Biochemist: The target is a bacterial RimJ/RimL family N-acetyltransferase, with this sequence: MPICPGEIVTNALRLRRLRKTDTDAFIAMNADLNVMEFFPRPWSPEESKAALARIDQAFDERGFGIYAIEVSGIFGGIVGLSIPSFNAPFTPCVEILWRLTPPSWGKGYATAAAAAVLQTAFQSLPLEEVVSFASRNNVKSIRVMQKIGMRLDPHGDFDHPDVENPTLRPHVLYRISADHLRYM

The starting minibinder is: MLDAAELAKLSFSAQTIYLFYISRSGKPPSLEEFEKLLELAKQDPAFVKKIKKKYRELGGEDDEDDE

Structure prediction before any mutation:
Amino acid sequence: MPICPGEIVTNALRLRRLRKTDTDAFIAMNADLNVMEFFPRPWSPEESKAALARIDQAFDERGFGIYAIEVSGIFGGIVGLSIPSFNAPFTPCVEILWRLTPPSWGKGYATAAAAAVLQTAFQSLPLEEVVSFASRNNVKSIRVMQKIGMRLDPHGDFDHPDVENPTLRPHVLYRISADHLRYM
Amino acid sequence: MLDAAELAKLSFSAQTIYLFYISRSGKPPSLEEFEKLLELAKQDPAFVKKIKKKYRELGGEDDEDDE
Repeated sequence: MPICPGEIVTNALRLRRLRKTDTDAFIAMNADLNVMEFFPRPWSPEESKAALARIDQAFDERGFGIYAIEVSGIFGGIVGLSIPSFNAPFTPCVEILWRLTPPSWGKGYATAAAAAVLQTAFQSLPLEEVVSFASRNNVKSIRVMQKIGMRLDPHGDFDHPDVENPTLRPHVLYRISADHLRYM
Repeated sequence: MLDAAELAKLSFSAQTIYLFYISRSGKPPSLEEFEKLLELAKQDPAFVKKIKKKYRELGGEDDEDDE
């Protein structure tokens, strides 16, 4: 099966597989109210540990997944590809997502990491399209989608079925095709 | 066509095979085509080894005794 590399190095960042030594930093990031502003609630340590195990298994079994972002040897967040399990008009699909620790904010790291993942994915996998979605109020994530060359789907607005909070439910959908990236 | 909730119930490898087929062909596989792809993937030694590992984790040991 086609696979993505286990490591991607950029000028400022190392994207690598998650490790057991990332556990405490991952738990802390997912418990942070500012990081988790656009989630229904922050995650418990148990939820974070379960997600780590699932991310690791998914990467081994799918040949792609979610990387740790490493900044000067320090865990700075996550970035990668996933398959959403909820039903929407655009699913099933491959999504790109990211989540950064607060010390990593405001430095262009999400944009750099996500761009590297997209380039690697279209080079390594038989994918024609990747999507991203966020609460319409998540202007920081939407800005990253725009900066990495994704385009708003003007008919893609949706209510996320797993989100109960009516302020968070309205989401926007962005898309990028392999051909778009090839011509840039 | 499988919806995303149905697809999510399958193994991660099966999910990938389904989505890569759609990406290459522009349409979902028929049930027969998907079953054939899954059978070919089961002939992969890495796929067989992974199923045996999951069986052991669920308390099944019969395949270990044959090795």

Structural biologist: All the structures and binding effects we discuss are computed predictions, not laboratory measurements.

Biochemist: How would you characterise the effect of the binder mutations A5E and F12E together?

Structural biologist: Very unfavourable: predicted binding suffers greatly. In the parent, A5 in helix 1 hydrogen-bonds through its backbone to target N87, and F12 in helix 2 rests against target Q57, A58, E61 and R62. With both glutamates, the binder cannot be placed reliably, and this pair alone can't tell us which is responsible. The starting design remains the parent.

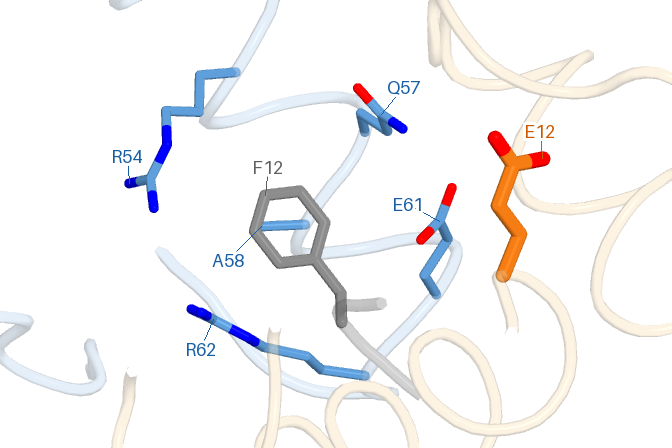
F12E overlaid on the parent's pose, with the old side chain gray, the new one orange, and target R54, Q57, A58, E61 and R62 blue. The close-ups each come from a single predicted structure, whose polar contacts are dashed; the discussion ignores those that don't recur across predictions.

Biochemist: Is the variant with only F12E a stronger binder than the parent?

Structural biologist: No, it's predicted to be equivalent, so it isn't kept. The glutamate still lies against target A58, E61 and R62, losing Q57 but forming a salt bridge with R62, which may compensate for the missing ring. That points to A5E, alone or in combination, as the trouble in the pair.

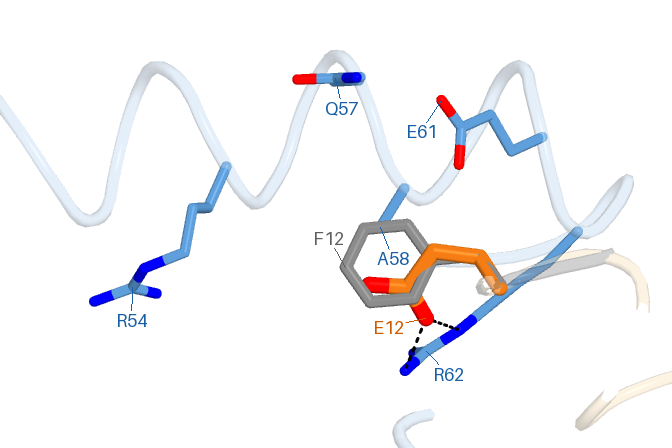
F12E beside target R54, Q57, A58, E61 and R62.

Biochemist: Is the D3K variant worse at binding than the parent?

Structural biologist: Yes, it's predicted to be worse, and the parent stays. D3, in the binder's opening loop, touches target N87 and hydrogen-bonds to it. Lysine's side chain can't accept a hydrogen bond as aspartate's does, which may matter here, but the variant has no dependable pose to check that against.

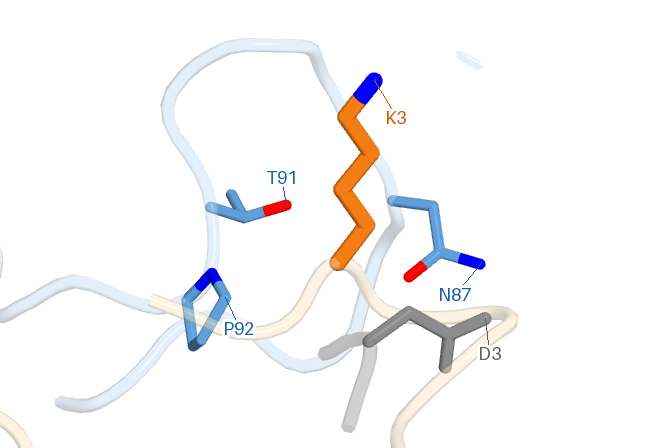
D3K overlaid on the parent's pose, near target N87, T91 and P92.

Biochemist: Would F12E with F20E hurt how this binder sticks to the target?

Structural biologist: Yes, it's predicted to hurt badly, so neither is kept. The binder's F20, in helix 2, sits in a hydrophobic patch of target P2, F64, L125, P126 and L127, whereas the variant finds no convincing placement. Since F12E alone is tolerated, the likely cost is putting a charge into that greasy patch.

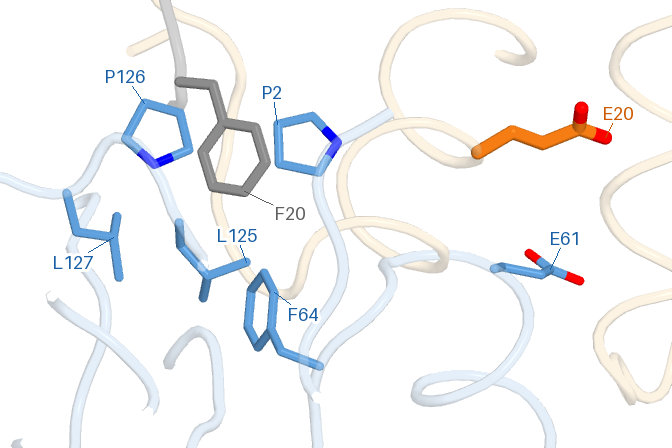
F20E overlaid on the parent's pose, among target P2, F64, L125, P126 and L127.

Biochemist: Does A4E with F12E bring about stronger binding?

Structural biologist: No, modelled binding weakens sharply, and the parent stands. A4, in the binder's helix 1, nestles against target T91 and P92 while its backbone hydrogen-bonds to N87. The variant's position is uncertain, but I suspect glutamate is too large and polar for the alanine's spot.

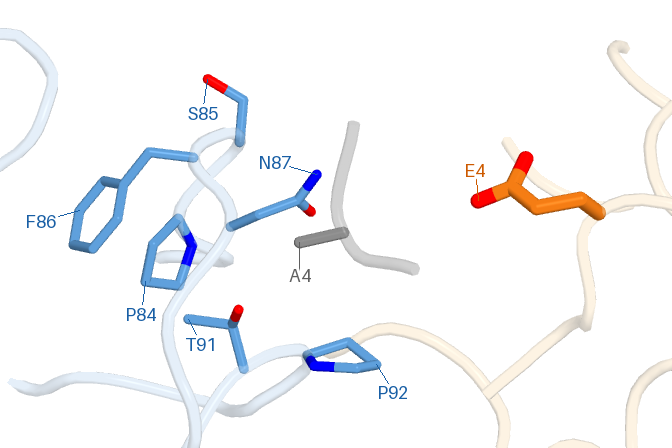
A4E overlaid on the parent's pose, near target S85, N87, T91 and P92.

Biochemist: Frankly, is L19I bad news for binding?

Structural biologist: No, good news: predicted binding rises greatly, and this becomes the parent. At this helix 2 position, leucine and isoleucine both contact target I83, P92 and C93. The pose shifts, and binder F20 loses touch with target P2. Isoleucine branches closer to the backbone and may fit this surface better, but the contacts don't explain so large a gain.

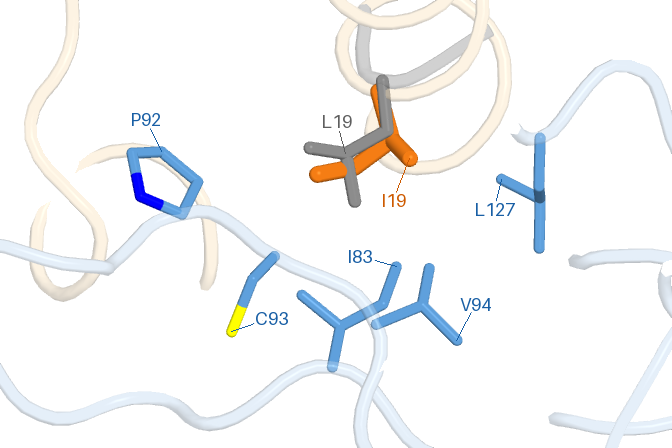
L19I with target I83, P92, C93, V94 and L127.

Biochemist: What is the effect of D3K on this new parent?

Structural biologist: Neutral: computed binding is essentially unaltered, so D3 stays. The lysine still touches target N87 but loses the hydrogen bond. Meanwhile, binder M1 gains contact with target P92, binder A4 with target T91, and binder A5 forms a backbone-to-backbone hydrogen bond with target S85. These may offset the loss in this background.

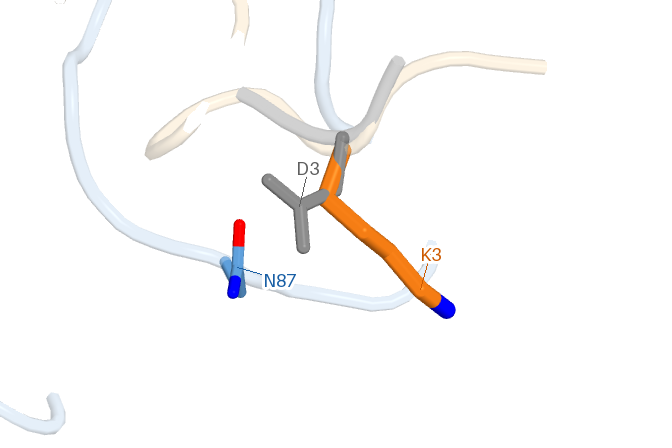
D3K beside target N87.

Biochemist: Is the variant with F12G and D62N a stronger binder than the parent?

Structural biologist: Yes, it's predicted to be stronger, and both mutations carry forward. The ring's contacts disappear, the pose shifts, and the backbone of binder G12 hydrogen-bonds to target E61. Neighbouring S13 also gains a bond from its backbone to that of E61. Binder residue 62, in a loop, has no persistent target contact before or after. Glycine plausibly lets helix 2 approach more closely, although neither mutation is tested alone.

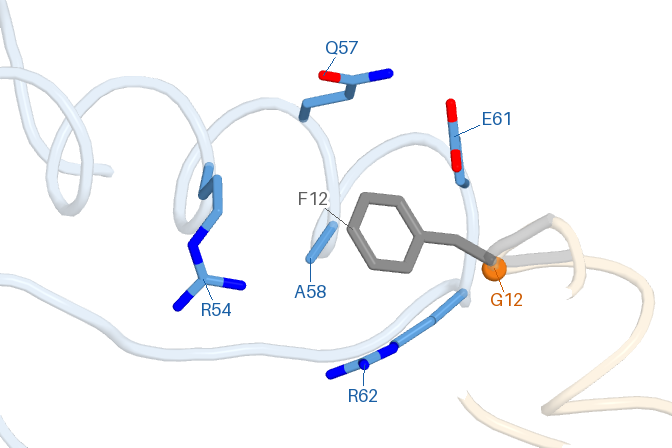
F12G beside target R54, Q57, A58, E61 and R62.

Biochemist: Is the variant with A5L and V48G worse at binding?

Structural biologist: Yes, far worse in the prediction, so both are dropped. Binder residue 5 loses its backbone hydrogen bond to target N87 and, in a shifted pose, only grazes target P2 and P126. Binder A4 also leaves target P92. In helix 4, V48 brushes target M1, while glycine makes no lasting contact and may loosen the helix. Either mutation could be responsible.

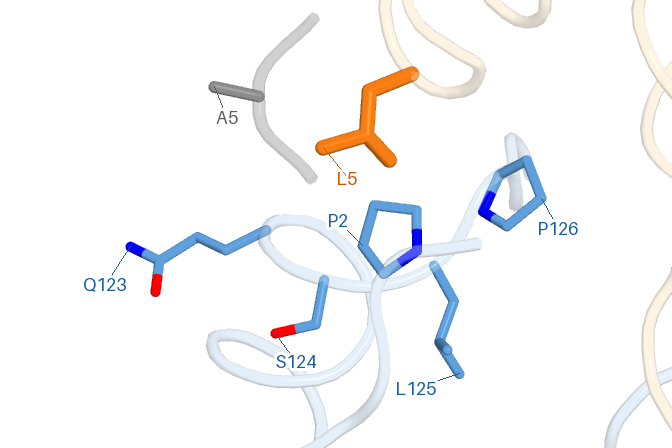
A5L with the parent overlaid on the new pose, near target P2, Q123, S124, L125 and P126.

Biochemist: Would D3V hurt the binder's hold on the target?

Structural biologist: Yes, it's expected to hurt a great deal, and the parent is unchanged. Aspartate's contact and hydrogen bond with target N87 vanish, the binder shifts, and valine finds no stable partner. Its nonpolar side chain can't replace that bond, which may help position this parent's opening loop.

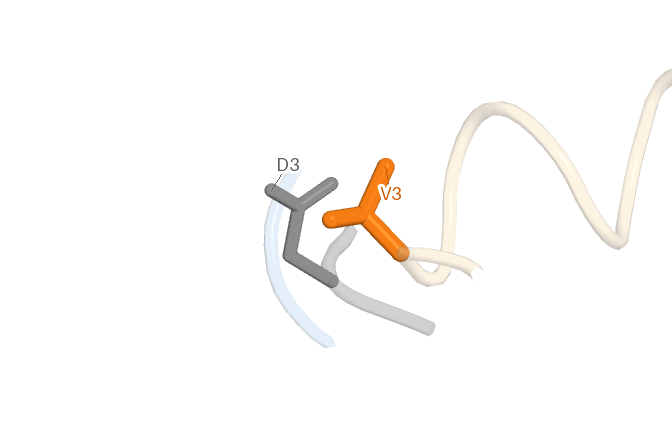
D3V with the parent overlaid on the new pose and no target residue near enough to draw.

Biochemist: Does Q15F give stronger binding than the parent's?

Structural biologist: No, predicted binding weakens severely, so Q15 stays. This helix 2 glutamine hydrogen-bonds to target R62, and with phenylalanine no trustworthy pose emerges. The ring probably removes a useful polar contact while adding bulk that fits poorly.

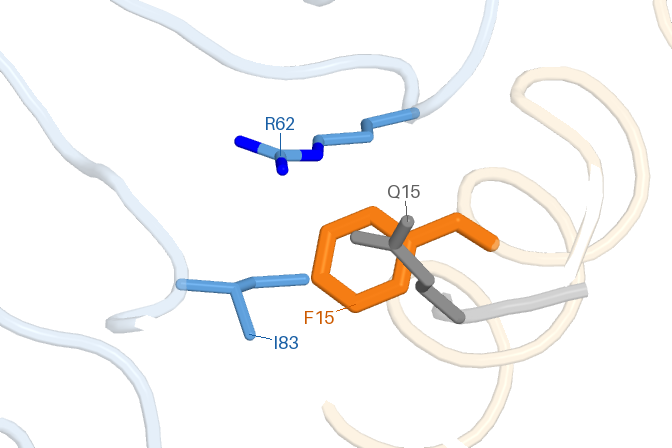
Q15F overlaid on the parent's pose, near target R62 and I83.

Biochemist: Is S13I bad news for binding?

Structural biologist: No, good news: modelled binding rises, and this is the new parent. Binder residue 13, in helix 2, keeps its backbone hydrogen bond to target E61, and the isoleucine now lies against target M1 and E61. Binder A4 also gains contact with target S85. The larger, hydrophobic side chain seems to add packing without disturbing the backbone bond.

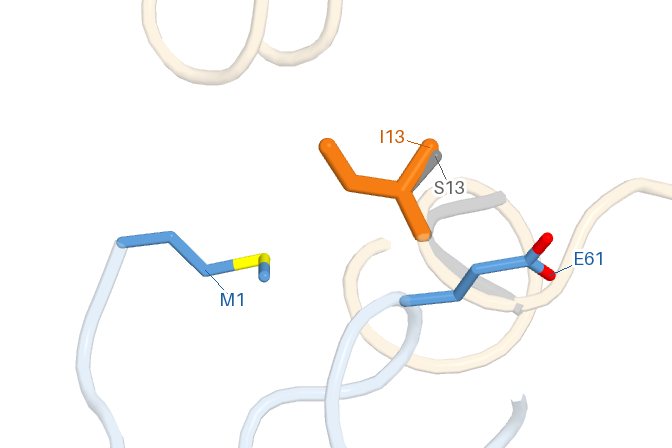
S13I with target M1 and E61.

Biochemist: How would you describe the effect of S23H with A41Y?

Structural biologist: Neutral: predicted binding is about the same, and neither is kept. In helix 2, histidine preserves serine's hydrogen bond to the backbone of target E128 and adds packing against that residue. In helix 3, tyrosine touches target M1 just as alanine does. Both sites appear to have room for more bulk, with no net benefit from the pair.

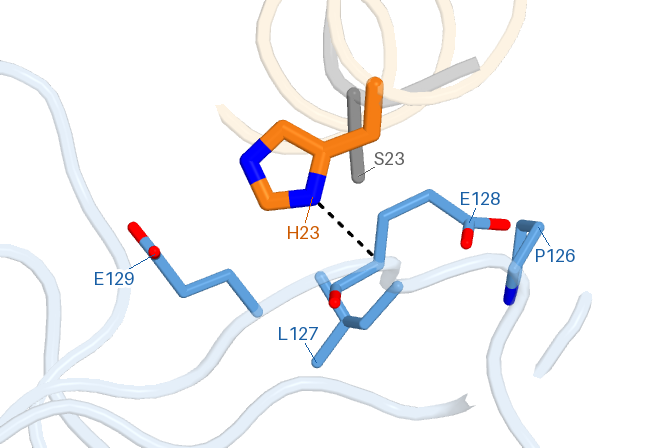
S23H near target P126, L127, E128 and E129.

Biochemist: Does D3K make a stronger binder of the current parent?

Structural biologist: No, a far weaker one by prediction, so D3 is retained. The contact and hydrogen bond with target N87 are lost, lysine has no consistent partner, and the binder sits in a different pose. This mutation is tolerated when L19I is the only other change, so its cost depends on background, perhaps on whether neighbouring residues can compensate.

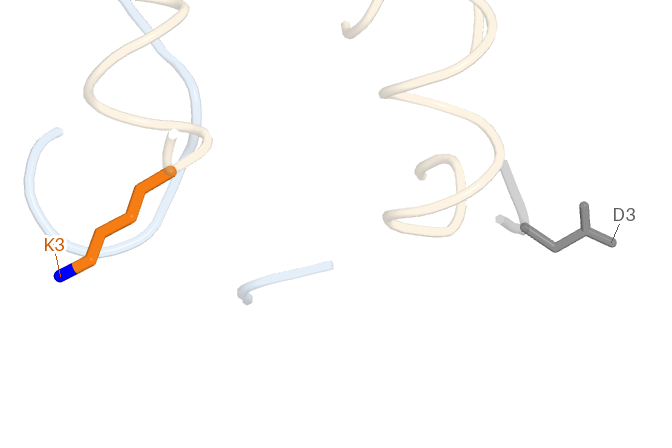
D3K with the parent overlaid on the new pose and no target residue within drawing range.

Biochemist: Is the variant with F20E alone worse at binding than the parent?

Structural biologist: Yes, computed binding is much worse, and F20 stays. Phenylalanine covers target P2, F64, L125, P126 and L127, whereas glutamate touches target P92 in a different binding arrangement. That supports the idea that this patch needs a hydrophobic partner, since burying a carboxylate strips away its water with little in return.

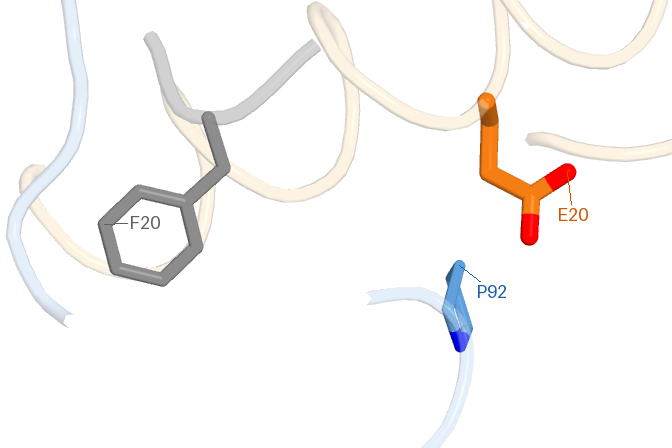
F20E with the parent overlaid on the new pose, beside target P92.

Biochemist: Would I22G hurt how the binder sticks?

Structural biologist: Yes, it's predicted to hurt greatly, so it isn't kept. Neither isoleucine nor glycine at this helix 2 position holds a contact with the target. Yet binder T16 loses target F64, and binder A41 loses target M1. The effect is probably indirect: glycine favours helices poorly and removes a side chain that may support the binder's fold.

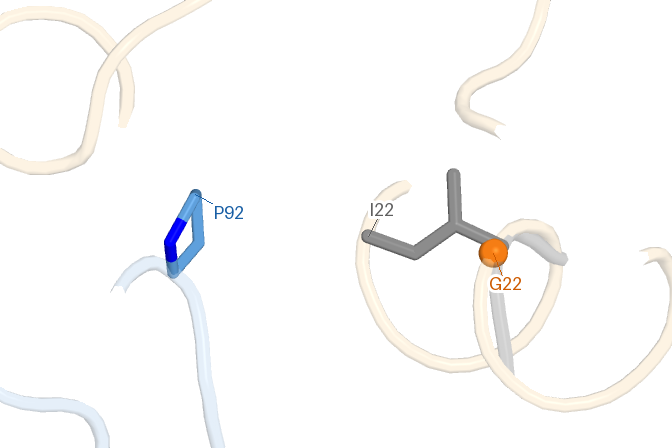
I22G near target P92.

Biochemist: Which design is best overall?

Structural biologist: The one carrying F12G, S13I, L19I and D62N. It is predicted to bind far better than the start, with a confidently modelled interface. Its sequence is: MLDAAELAKLSGIAQTIYIFYISRSGKPPSLEEFEKLLELAKQDPAFVKKIKKKYRELGGENDEDDE

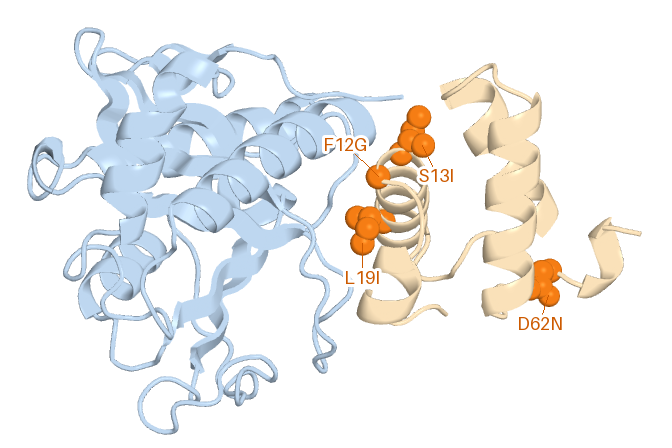
The whole final complex, with the target pale blue, the binder pale orange, and side chains that differ from the start as orange spheres.

Biochemist: So what does this target want from a binder?

Structural biologist: The predictions favour a helix 2 that presents well-fitted hydrophobic side chains: F20 in the target patch of P2, F64 and L125 to L127, I19 against target P92 and C93, and I13 against target M1 and E61. Shape seems to count, since isoleucine far outperforms leucine at 19. Binder position 12 needs no ring, and glycine there, introduced alongside D62N, goes with backbone hydrogen bonds to target E61.

Polar contacts flank that packing. Binder Q15 and T16 hydrogen-bond to target R62, while target E128 takes a backbone hydrogen bond from binder S23 and a salt bridge from binder R24. At the binder's N-terminal end, the predictions favour aspartate at 3 and small residues at 4 and 5, all hydrogen-bonding to target N87, though the evidence for those alanines comes from paired mutations.

They argue against a negative charge at binder position 20, phenylalanine at 15, bulk at 4 or 5, and valine or, in most backgrounds, lysine at 3. They also disfavour glycine at 22, where isoleucine appears to support the interface without being part of it.